# Fitting a minibinder to a DUF2867 domain

A largely nonpolar protein surface with charged groups scattered across it poses a chemical problem: a partner must cover the hydrocarbon while accommodating groups that are costly to strip of water. The site considered here, on a DUF2867 domain-containing protein from Sphingomonadales, is such a surface, formed mainly by helices and their neighbouring loops. All structures and binding effects described here, however plausible, are computed predictions and have not been measured.

The target sequence is: MAGIAACDVPEGSLLAGFGGPEDYRDCFCREVPGTVFLPEYIERFYCSIAFRPERLVLTLMGRGASSKDARALARGETDHIAVWKVIERRDTQILLESAGTGTASWLAVEPLGDGTRLFFGSWVGKPERPVMLALYRLHRLYSRILLGGC

The starting binder, a 64-residue minibinder, is: MSEEELVKLAIKALKTSDDPFTRYVAMSVLIGYFVEKMLGIDEEIFSEDILKELIEFLEKKLEQ

In silico complex, binder last:
Amino acid sequence: MAGIAACDVPEGSLLAGFGGPEDYRDCFCREVPGTVFLPEYIERFYCSIAFRPERLVLTLMGRGASSKDARALARGETDHIAVWKVIERRDTQILLESAGTGTASWLAVEPLGDGTRLFFGSWVGKPERPVMLALYRLHRLYSRILLGGC
Amino acid sequence: MSEEELVKLAIKALKTSDDPFTRYVAMSVLIGYFVEKMLGIDEEIFSEDILKELIEFLEKKLEQ
């Protein structure tokens, strides 16, 4: 997973402002060539091969996330996908919450020279810390896989 | 302790638990399981220590 790094949660971001100061957050970034706008990034993220394991789990839960759903979200035609509801969307970032799991996902783009920095961040409310430490390795790995597929 | 046991607990937790964090753990287990099966990664997701911690957590939550 070359070019993918953990980064600080950007100040002023929707991710930084969601929930309380003691809640769990992390953020990963990747630089890609060319200009990538938020709608294209959203579509890449949810339609990627990397997202297929999660799509399968969502389908088994009766909450499938089709490519049509991903494109509708990308275009701003819907405020939800599978178990996720859009809390807020701006020109360059989007925050989605799954209340049933107490989690949120943050996707953002930032111009960087001739390319684009892509962000993927996560929020977990009221984590039980010993278990969260056990999950960190899986979460870090999957976050890097997801971002790498974009 | 085995991945199969962990997966069975995760499925049960998603069917029966209303606790959001428990459901997040269960979903994460299932995603990790399918990441291993579908994406062919060579990084160890479920080490012995991780399996023990996750199984113990889910067993405790399902007893409540």

The binder has three helices, the second of which makes most of the contacts, running from target Thr101 and Val131 to target Pro53. The following loop and third helix lie along the target helix bearing Ala134, Arg137 and Leu138. Each mutant is built from, and compared with, the best design so far, called the current lead.

## Methionine 27 to phenylalanine and valine 35 to isoleucine

Replacing methionine 27 with phenylalanine and valine 35 with isoleucine is thought to leave the binder less able to bind. Phe27 keeps methionine's contacts with target Leu58 and Met61 and adds Glu54 and Val57, while Ile35 reaches target Ile145. Binder Ile31, however, loses target Val57. The ring may displace its neighbour, but the contacts offer no firm explanation.

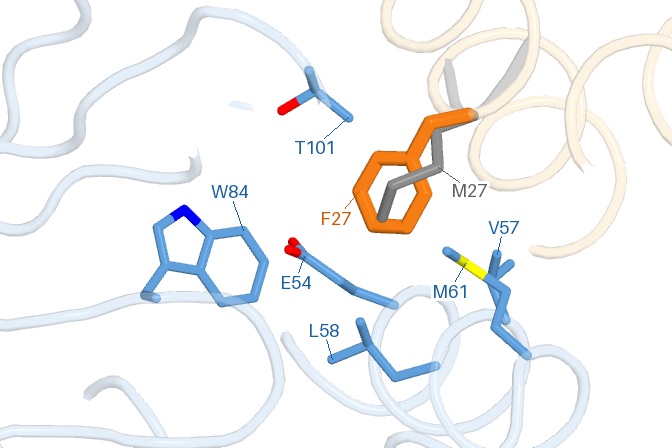
Methionine 27 to phenylalanine near target Glu54, Val57, Leu58 and Met61, with the old side chain gray, the new one orange and target residues blue. Dashes in these pictures mark polar contacts in a single prediction; the description keeps to bonds found in a majority of the models.

## Methionine 27 to tyrosine and valine 35 to isoleucine

Consider methionine 27 to tyrosine with valine 35 to isoleucine, which greatly worsens predicted binding. Tyr27 hydrogen-bonds to target Glu54 but abandons Leu58 and Met61, and the binder settles differently, with Ile35 leaving target Pro53. Only a hydroxyl distinguishes this mutant from the previous one, so satisfying that group seems to cost packing elsewhere.

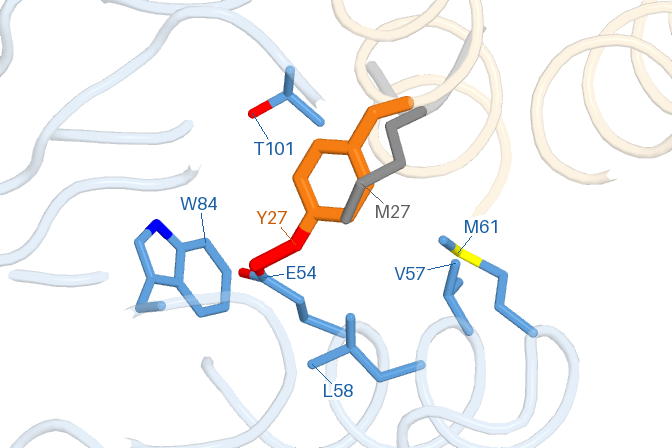
Methionine 27 to tyrosine, with target Glu54, Leu58 and Met61.

## Glutamate 44 to aspartate and phenylalanine 57 to lysine

When the binder is modified by glutamate 44 to aspartate and phenylalanine 57 to lysine, its predicted affinity falls sharply. Asp44 loses the backbone hydrogen bond to target Arg137. Lys57 still meets target Val131, but offers a flexible, charged chain in place of a broad nonpolar face, and binder Val25 loses that same valine. Either replacement could be responsible.

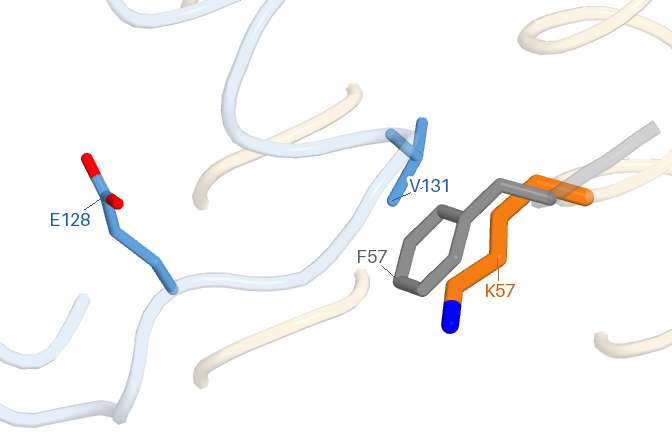
Phenylalanine 57 to lysine, with target Glu128 and Val131.

## Glycine 32 to methionine

The glycine 32 to methionine mutant, modelled with the target, is seemingly a stronger binder. Glycine, in the second helix, only grazes target Leu138, whereas methionine lies against both Leu138 and Tyr142. It probably fills vacant nonpolar space, and it also favours a helix more than glycine does. Binder Pro20 and Phe21 lose some contacts, while binder Glu43 gains a salt bridge to target Arg144. This mutant becomes the current lead.

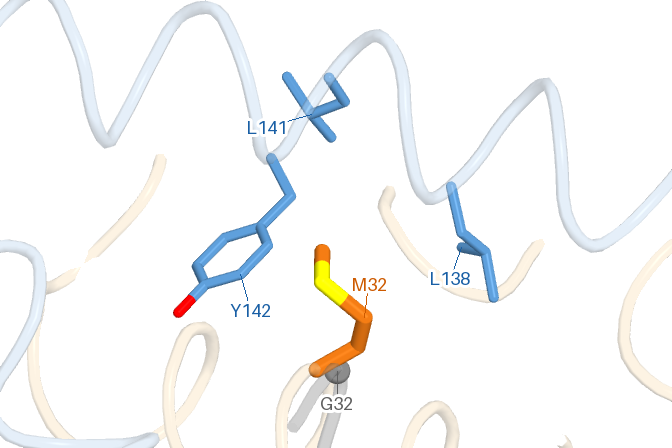
Glycine 32 to methionine, with target Leu138, Leu141 and Tyr142.

## Tyrosine 24 to tryptophan and glutamate 53 to arginine

Tyrosine 24 to tryptophan with glutamate 53 to arginine is probably neutral for predicted binding. Trp24 retains target Thr101, Thr103 and Leu135 and adds Met132. Arg53 hydrogen-bonds to the backbone of target Pro130 and reaches Leu133 and Ala134. The added contacts bring no evident benefit, and neither replacement is kept.

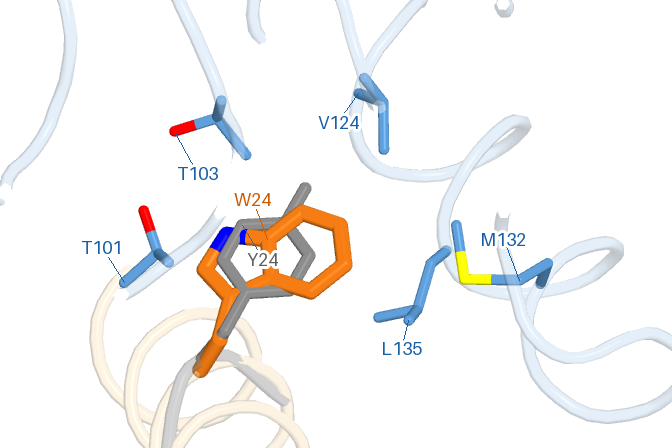
Tyrosine 24 to tryptophan, with target Thr101, Thr103, Met132 and Leu135.

## Isoleucines 31 and 50 to threonine

Checked in silico, isoleucine 31 to threonine with isoleucine 50 to threonine looks like a weaker binder. Thr31 keeps target Glu54 and Tyr142 but loses Val57. Where Ile50 rested against target Ala134, Arg137 and Leu138, Thr50 scarcely reaches the surface, and binder Asp49 loses its salt bridge to Arg137. Reduced coverage of the target plausibly explains the result.

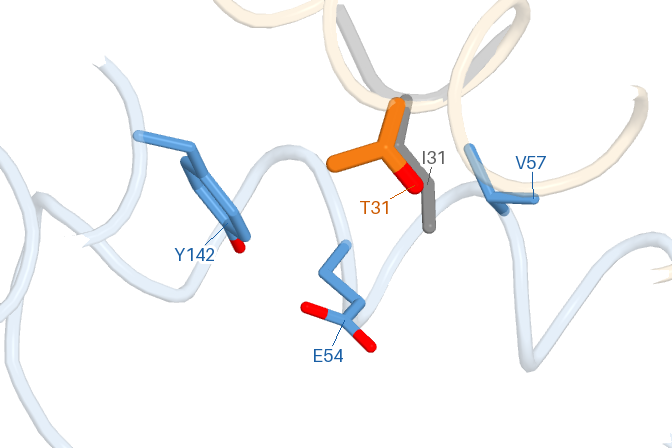
Isoleucine 31 to threonine, with target Glu54, Val57 and Tyr142.

## Methionine 27 to lysine and isoleucine 50 to glutamate

Methionine 27 to lysine with isoleucine 50 to glutamate is thought to leave the binder better able to bind. Lys27 preserves contact with target Val57 and Met61 while forming a salt bridge to Glu54. Glu50 likewise preserves target Ala134 and Leu138 while pairing with Arg137, taking over from binder Asp49. Each side chain appears to lay its methylene groups on nonpolar surface and end at an opposite charge. Their contributions cannot be separated here, and both enter the current lead.

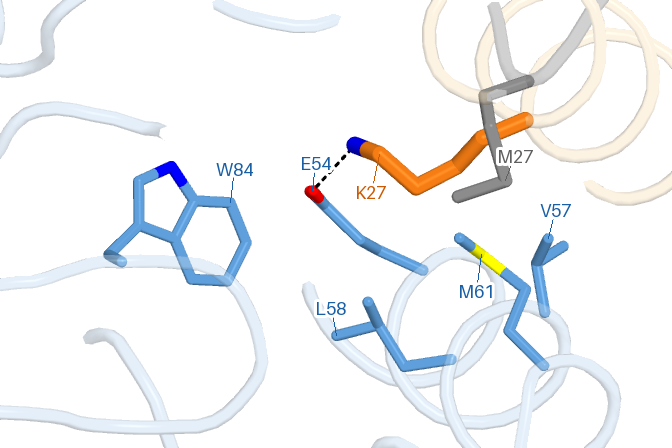
Methionine 27 to lysine, with target Glu54, Val57 and Met61.

## Glutamate 53 to alanine

Consider glutamate 53 to alanine, which tends to leave predicted binding alone. Glutamate, in the third helix, touches target Pro130 and Ala134, whereas alanine merely brushes Ala134. Those contacts seem to contribute little, and the current lead is unchanged.

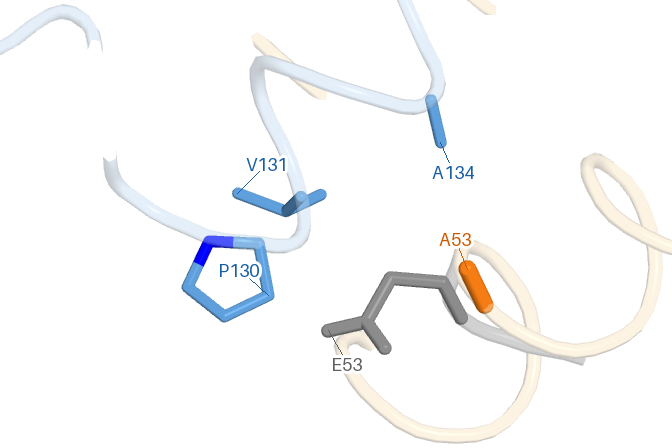
Glutamate 53 to alanine, with target Pro130, Val131 and Ala134.

## Phenylalanine 34 to leucine and isoleucine 45 to valine

With phenylalanine 34 to leucine and isoleucine 45 to valine, computed affinity falls steeply. Leu34 keeps target Pro53 and Leu56 but loses Val57, as does binder Lys27. Val45, in the loop, retains the backbone hydrogen bond to target Arg137 and touches Leu141. Such modest local changes do not readily account for so large an effect.

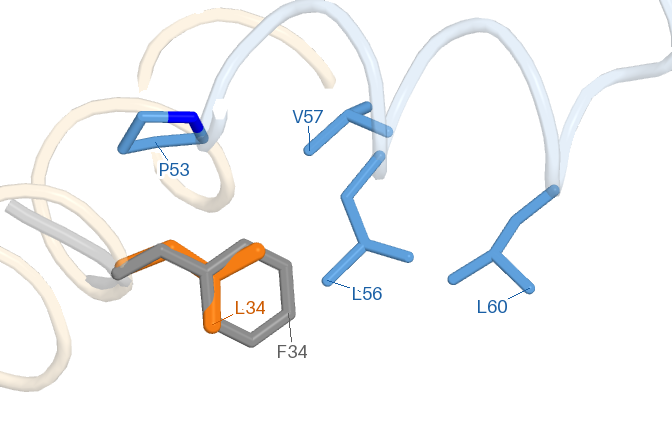
Phenylalanine 34 to leucine, with target Pro53, Leu56 and Val57.

## Tyrosine 24 to phenylalanine and isoleucine 31 to threonine

The mutant combining tyrosine 24 to phenylalanine and isoleucine 31 to threonine is modelled as a stronger binder. Phe24 meets the same target residues as tyrosine, Thr101, Thr103 and Met132, while Thr31 again gives up Val57. The contacts do not explain the gain, although removing a hydroxyl may lower the cost of burying the ring. Thr31 has now accompanied both a loss and a gain, so its own effect is uncertain. Both replacements join the current lead.

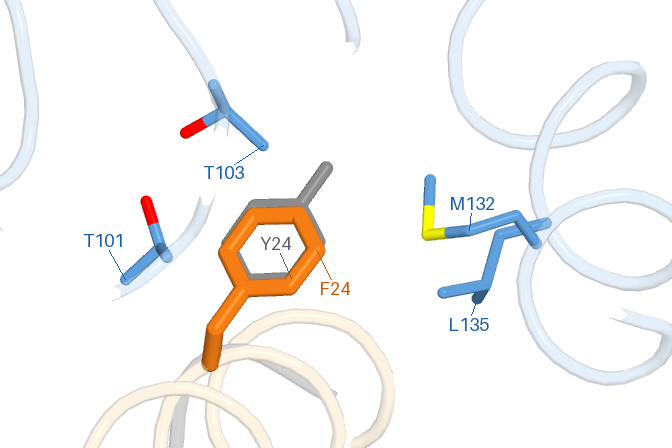
Tyrosine 24 to phenylalanine, with target Thr101, Thr103 and Met132.

## Glutamate 50 to tryptophan

Glutamate 50 to tryptophan probably makes a much poorer binder, according to the prediction. The indole covers target Ala134, Arg137 and Leu138 but cannot form the salt bridge, and binder Ile45 loses its backbone hydrogen bond to Arg137. This single replacement suggests that bulk is no substitute for a compact, complementary charge here.

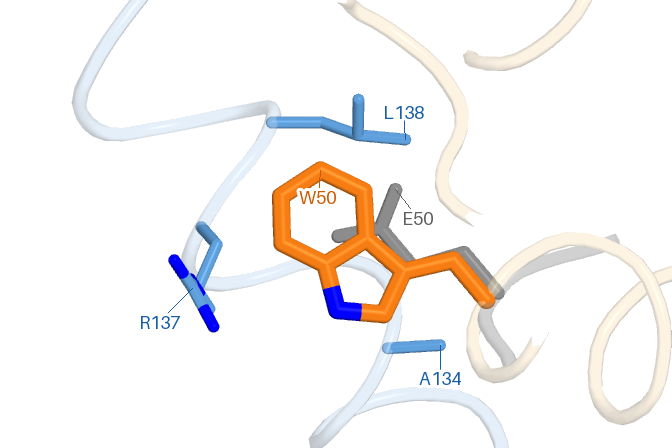
Glutamate 50 to tryptophan, with target Ala134, Arg137 and Leu138.

## Glutamate 53 to tryptophan

In silico, glutamate 53 to tryptophan looks like a step down in binding. Tryptophan exchanges target Pro130 for Leu133 while keeping Ala134, and binder Ser28 loses target Leu135. Since alanine and, in a double mutant, arginine are tolerated here, the rigid bulk of the ring is a likelier cause than the loss of glutamate.

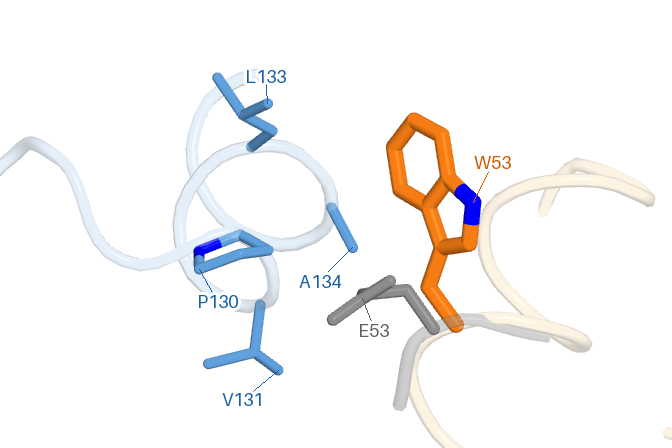
Glutamate 53 to tryptophan, with target Pro130, Leu133 and Ala134.

## Phenylalanine 24 to tyrosine and glutamate 50 to isoleucine

Restoring two starting residues, by phenylalanine 24 to tyrosine and glutamate 50 to isoleucine, is expected to leave the binder far less able to bind. Tyr24 trades target Met132 for Leu135. Ile50 maintains nonpolar contact but forfeits the salt bridge to target Arg137, and the backbone bond from binder Ile45 disappears. Binder Asp49 pairs with the arginine again, apparently without compensating, though the blame cannot be divided between the replacements.

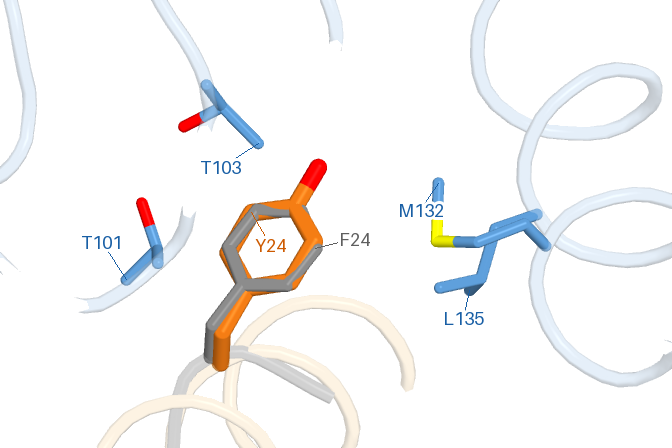
Phenylalanine 24 to tyrosine, with target Thr101, Thr103, Met132 and Leu135.

## Isoleucine 45 to tryptophan and serine 47 to glutamate

Consider isoleucine 45 to tryptophan with serine 47 to glutamate, which severely worsens predicted binding. In the current lead, Ile45 rests on target Leu141 and bonds through its backbone to Arg137, which Ser47 only skims. The mutant cannot be placed reliably on the target, so its contacts are unknown. Disruption of the loop is one possible cause.

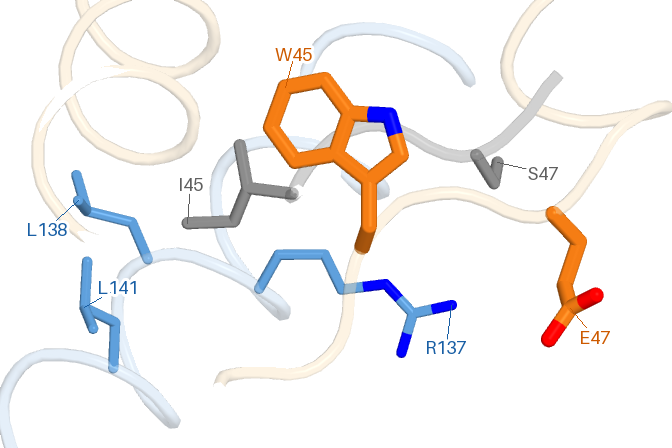
Isoleucine 45 to tryptophan and serine 47 to glutamate, with target Arg137, Leu138 and Leu141.

## Leucine 14 to tyrosine and isoleucine 45 to arginine

Through leucine 14 to tyrosine and isoleucine 45 to arginine, predicted affinity declines. Tyr14, in the first helix, adds target Val57 to its contact with Met61, while binder Lys27 loses both, suggesting competition for the same surface. Arg45 keeps the backbone hydrogen bond but leaves target Leu141, and brings a positive charge near target Arg137.

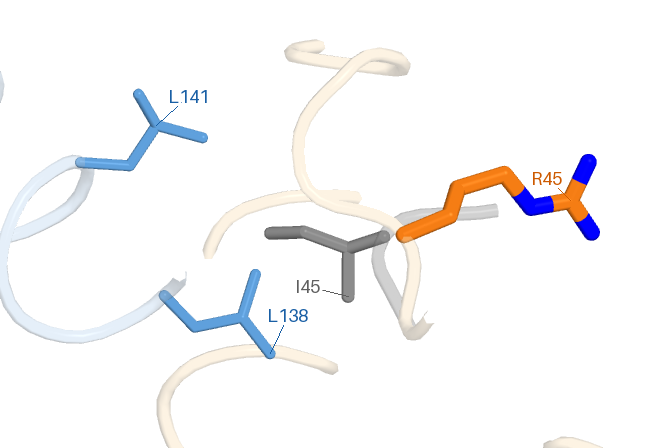
Isoleucine 45 to arginine, with target Leu138 and Leu141.

## Proline 20 to serine and lysine 27 to glutamine

Modelled in complex, the mutant with proline 20 to serine and lysine 27 to glutamine is seemingly a weaker binder. Ser20 adds a hydrogen bond to the backbone of target Gly100. Lys27 in the current lead pairs with target Glu54 and touches Val57, Leu58, Met61 and Trp84, whereas Gln27 retains only Met61. The shorter, neutral side chain probably loses more than the serine supplies.

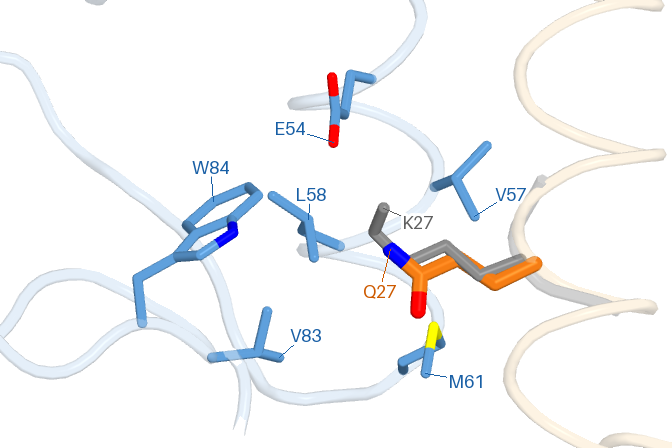
Lysine 27 to glutamine, with target Glu54, Val57, Leu58, Met61 and Trp84.

## Arginine 23 to histidine and phenylalanine 34 to asparagine

Arginine 23 to histidine with phenylalanine 34 to asparagine is predicted to be roughly neutral. Either residue at position 23 makes only glancing contact with target Met61. Asn34 gives up target Leu56 and Val57 but hydrogen-bonds to the backbone of Pro53, perhaps offsetting the lost packing. A ring at position 34 thus appears dispensable, which cautions against blaming its removal alone for the leucine mutant's result. Neither replacement is retained.

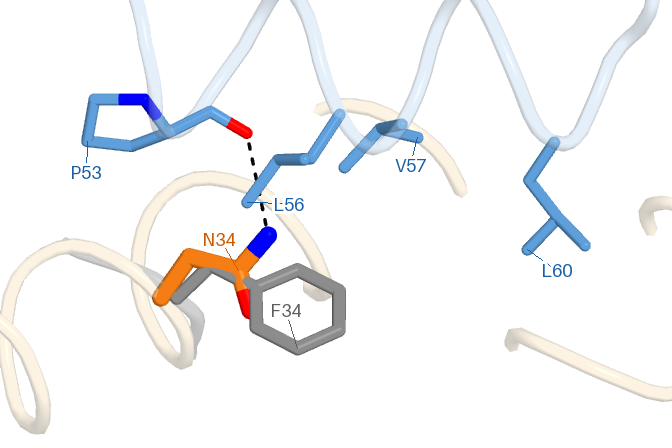
Phenylalanine 34 to asparagine, with target Pro53, Leu56 and Val57.

## Phenylalanine 24 to lysine and phenylalanine 46 to methionine

Assessed in silico, phenylalanine 24 to lysine with phenylalanine 46 to methionine looks like a far weaker binder. Lys24 finds no lasting partner where the ring met target Thr101, Thr103 and Met132, and Met46 leaves target Leu138 to graze Arg137. The whole binder moves, suggesting that one or both rings help to seat it.

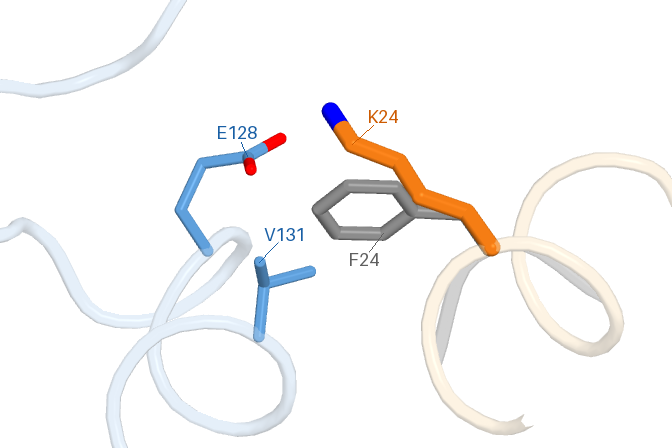
Phenylalanine 24 to lysine near target Glu128 and Val131, with the old binder superimposed on the new pose.

## Lysine 27 to glutamine and glutamate 50 to alanine

Lysine 27 to glutamine with glutamate 50 to alanine is thought to leave the binder much less able to bind. Gln27 again keeps only target Met61, and Ala50 hardly reaches target Ala134. The salt bridges to target Glu54 and Arg137 both vanish, as does the backbone bond from binder Ile45. The drop exceeds that of the earlier Gln27 mutant, consistent with a separate contribution from Glu50, although that mutant also carries Ser20.

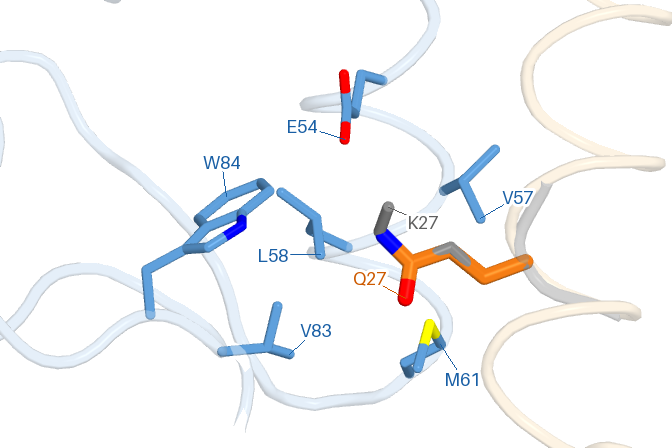
Lysine 27 to glutamine, with target Glu54, Val57, Met61 and Trp84.

## What the target wants from a binder

The best design overall carries Phe24, Lys27, Thr31, Met32 and Glu50. It is predicted to bind far better than the starting binder, with a confidently modelled interface.

Its sequence is: MSEEELVKLAIKALKTSDDPFTRFVAKSVLTMYFVEKMLGIDEEIFSEDELKELIEFLEKKLEQ

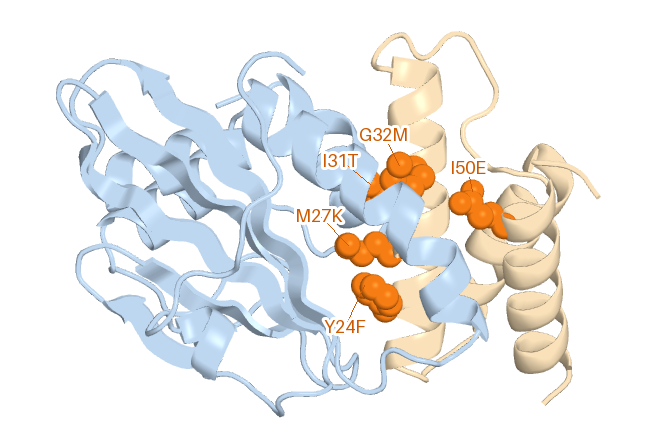
The final complex, with the target pale blue, the binder pale orange and side chains that differ from the start shown as orange spheres.

The predictions favour a nonpolar interface supported by well-placed charges. Binder position 32 benefits from a methionine against target Leu138 and Tyr142. Position 27 suits lysine, which crosses nonpolar surface to reach target Glu54, and position 50 suits glutamate, which does the same for target Arg137. Position 24 appears to want an aromatic ring against target Thr101, Thr103 and Met132, with phenylalanine in the best design. Binder Ile45, Phe46 and Phe57 seem worth preserving, though they are changed only in double mutants, and positions 23, 31, 34 and 53 allow some latitude.

The predictions disfavour aromatic rings or glutamine at position 27, uncharged side chains in place of Glu50, tryptophan at position 53, and lysine in place of the rings at 24 and 57. On this surface, an added contact seems to help only when the side chain suits the local chemistry and leaves its neighbours well seated.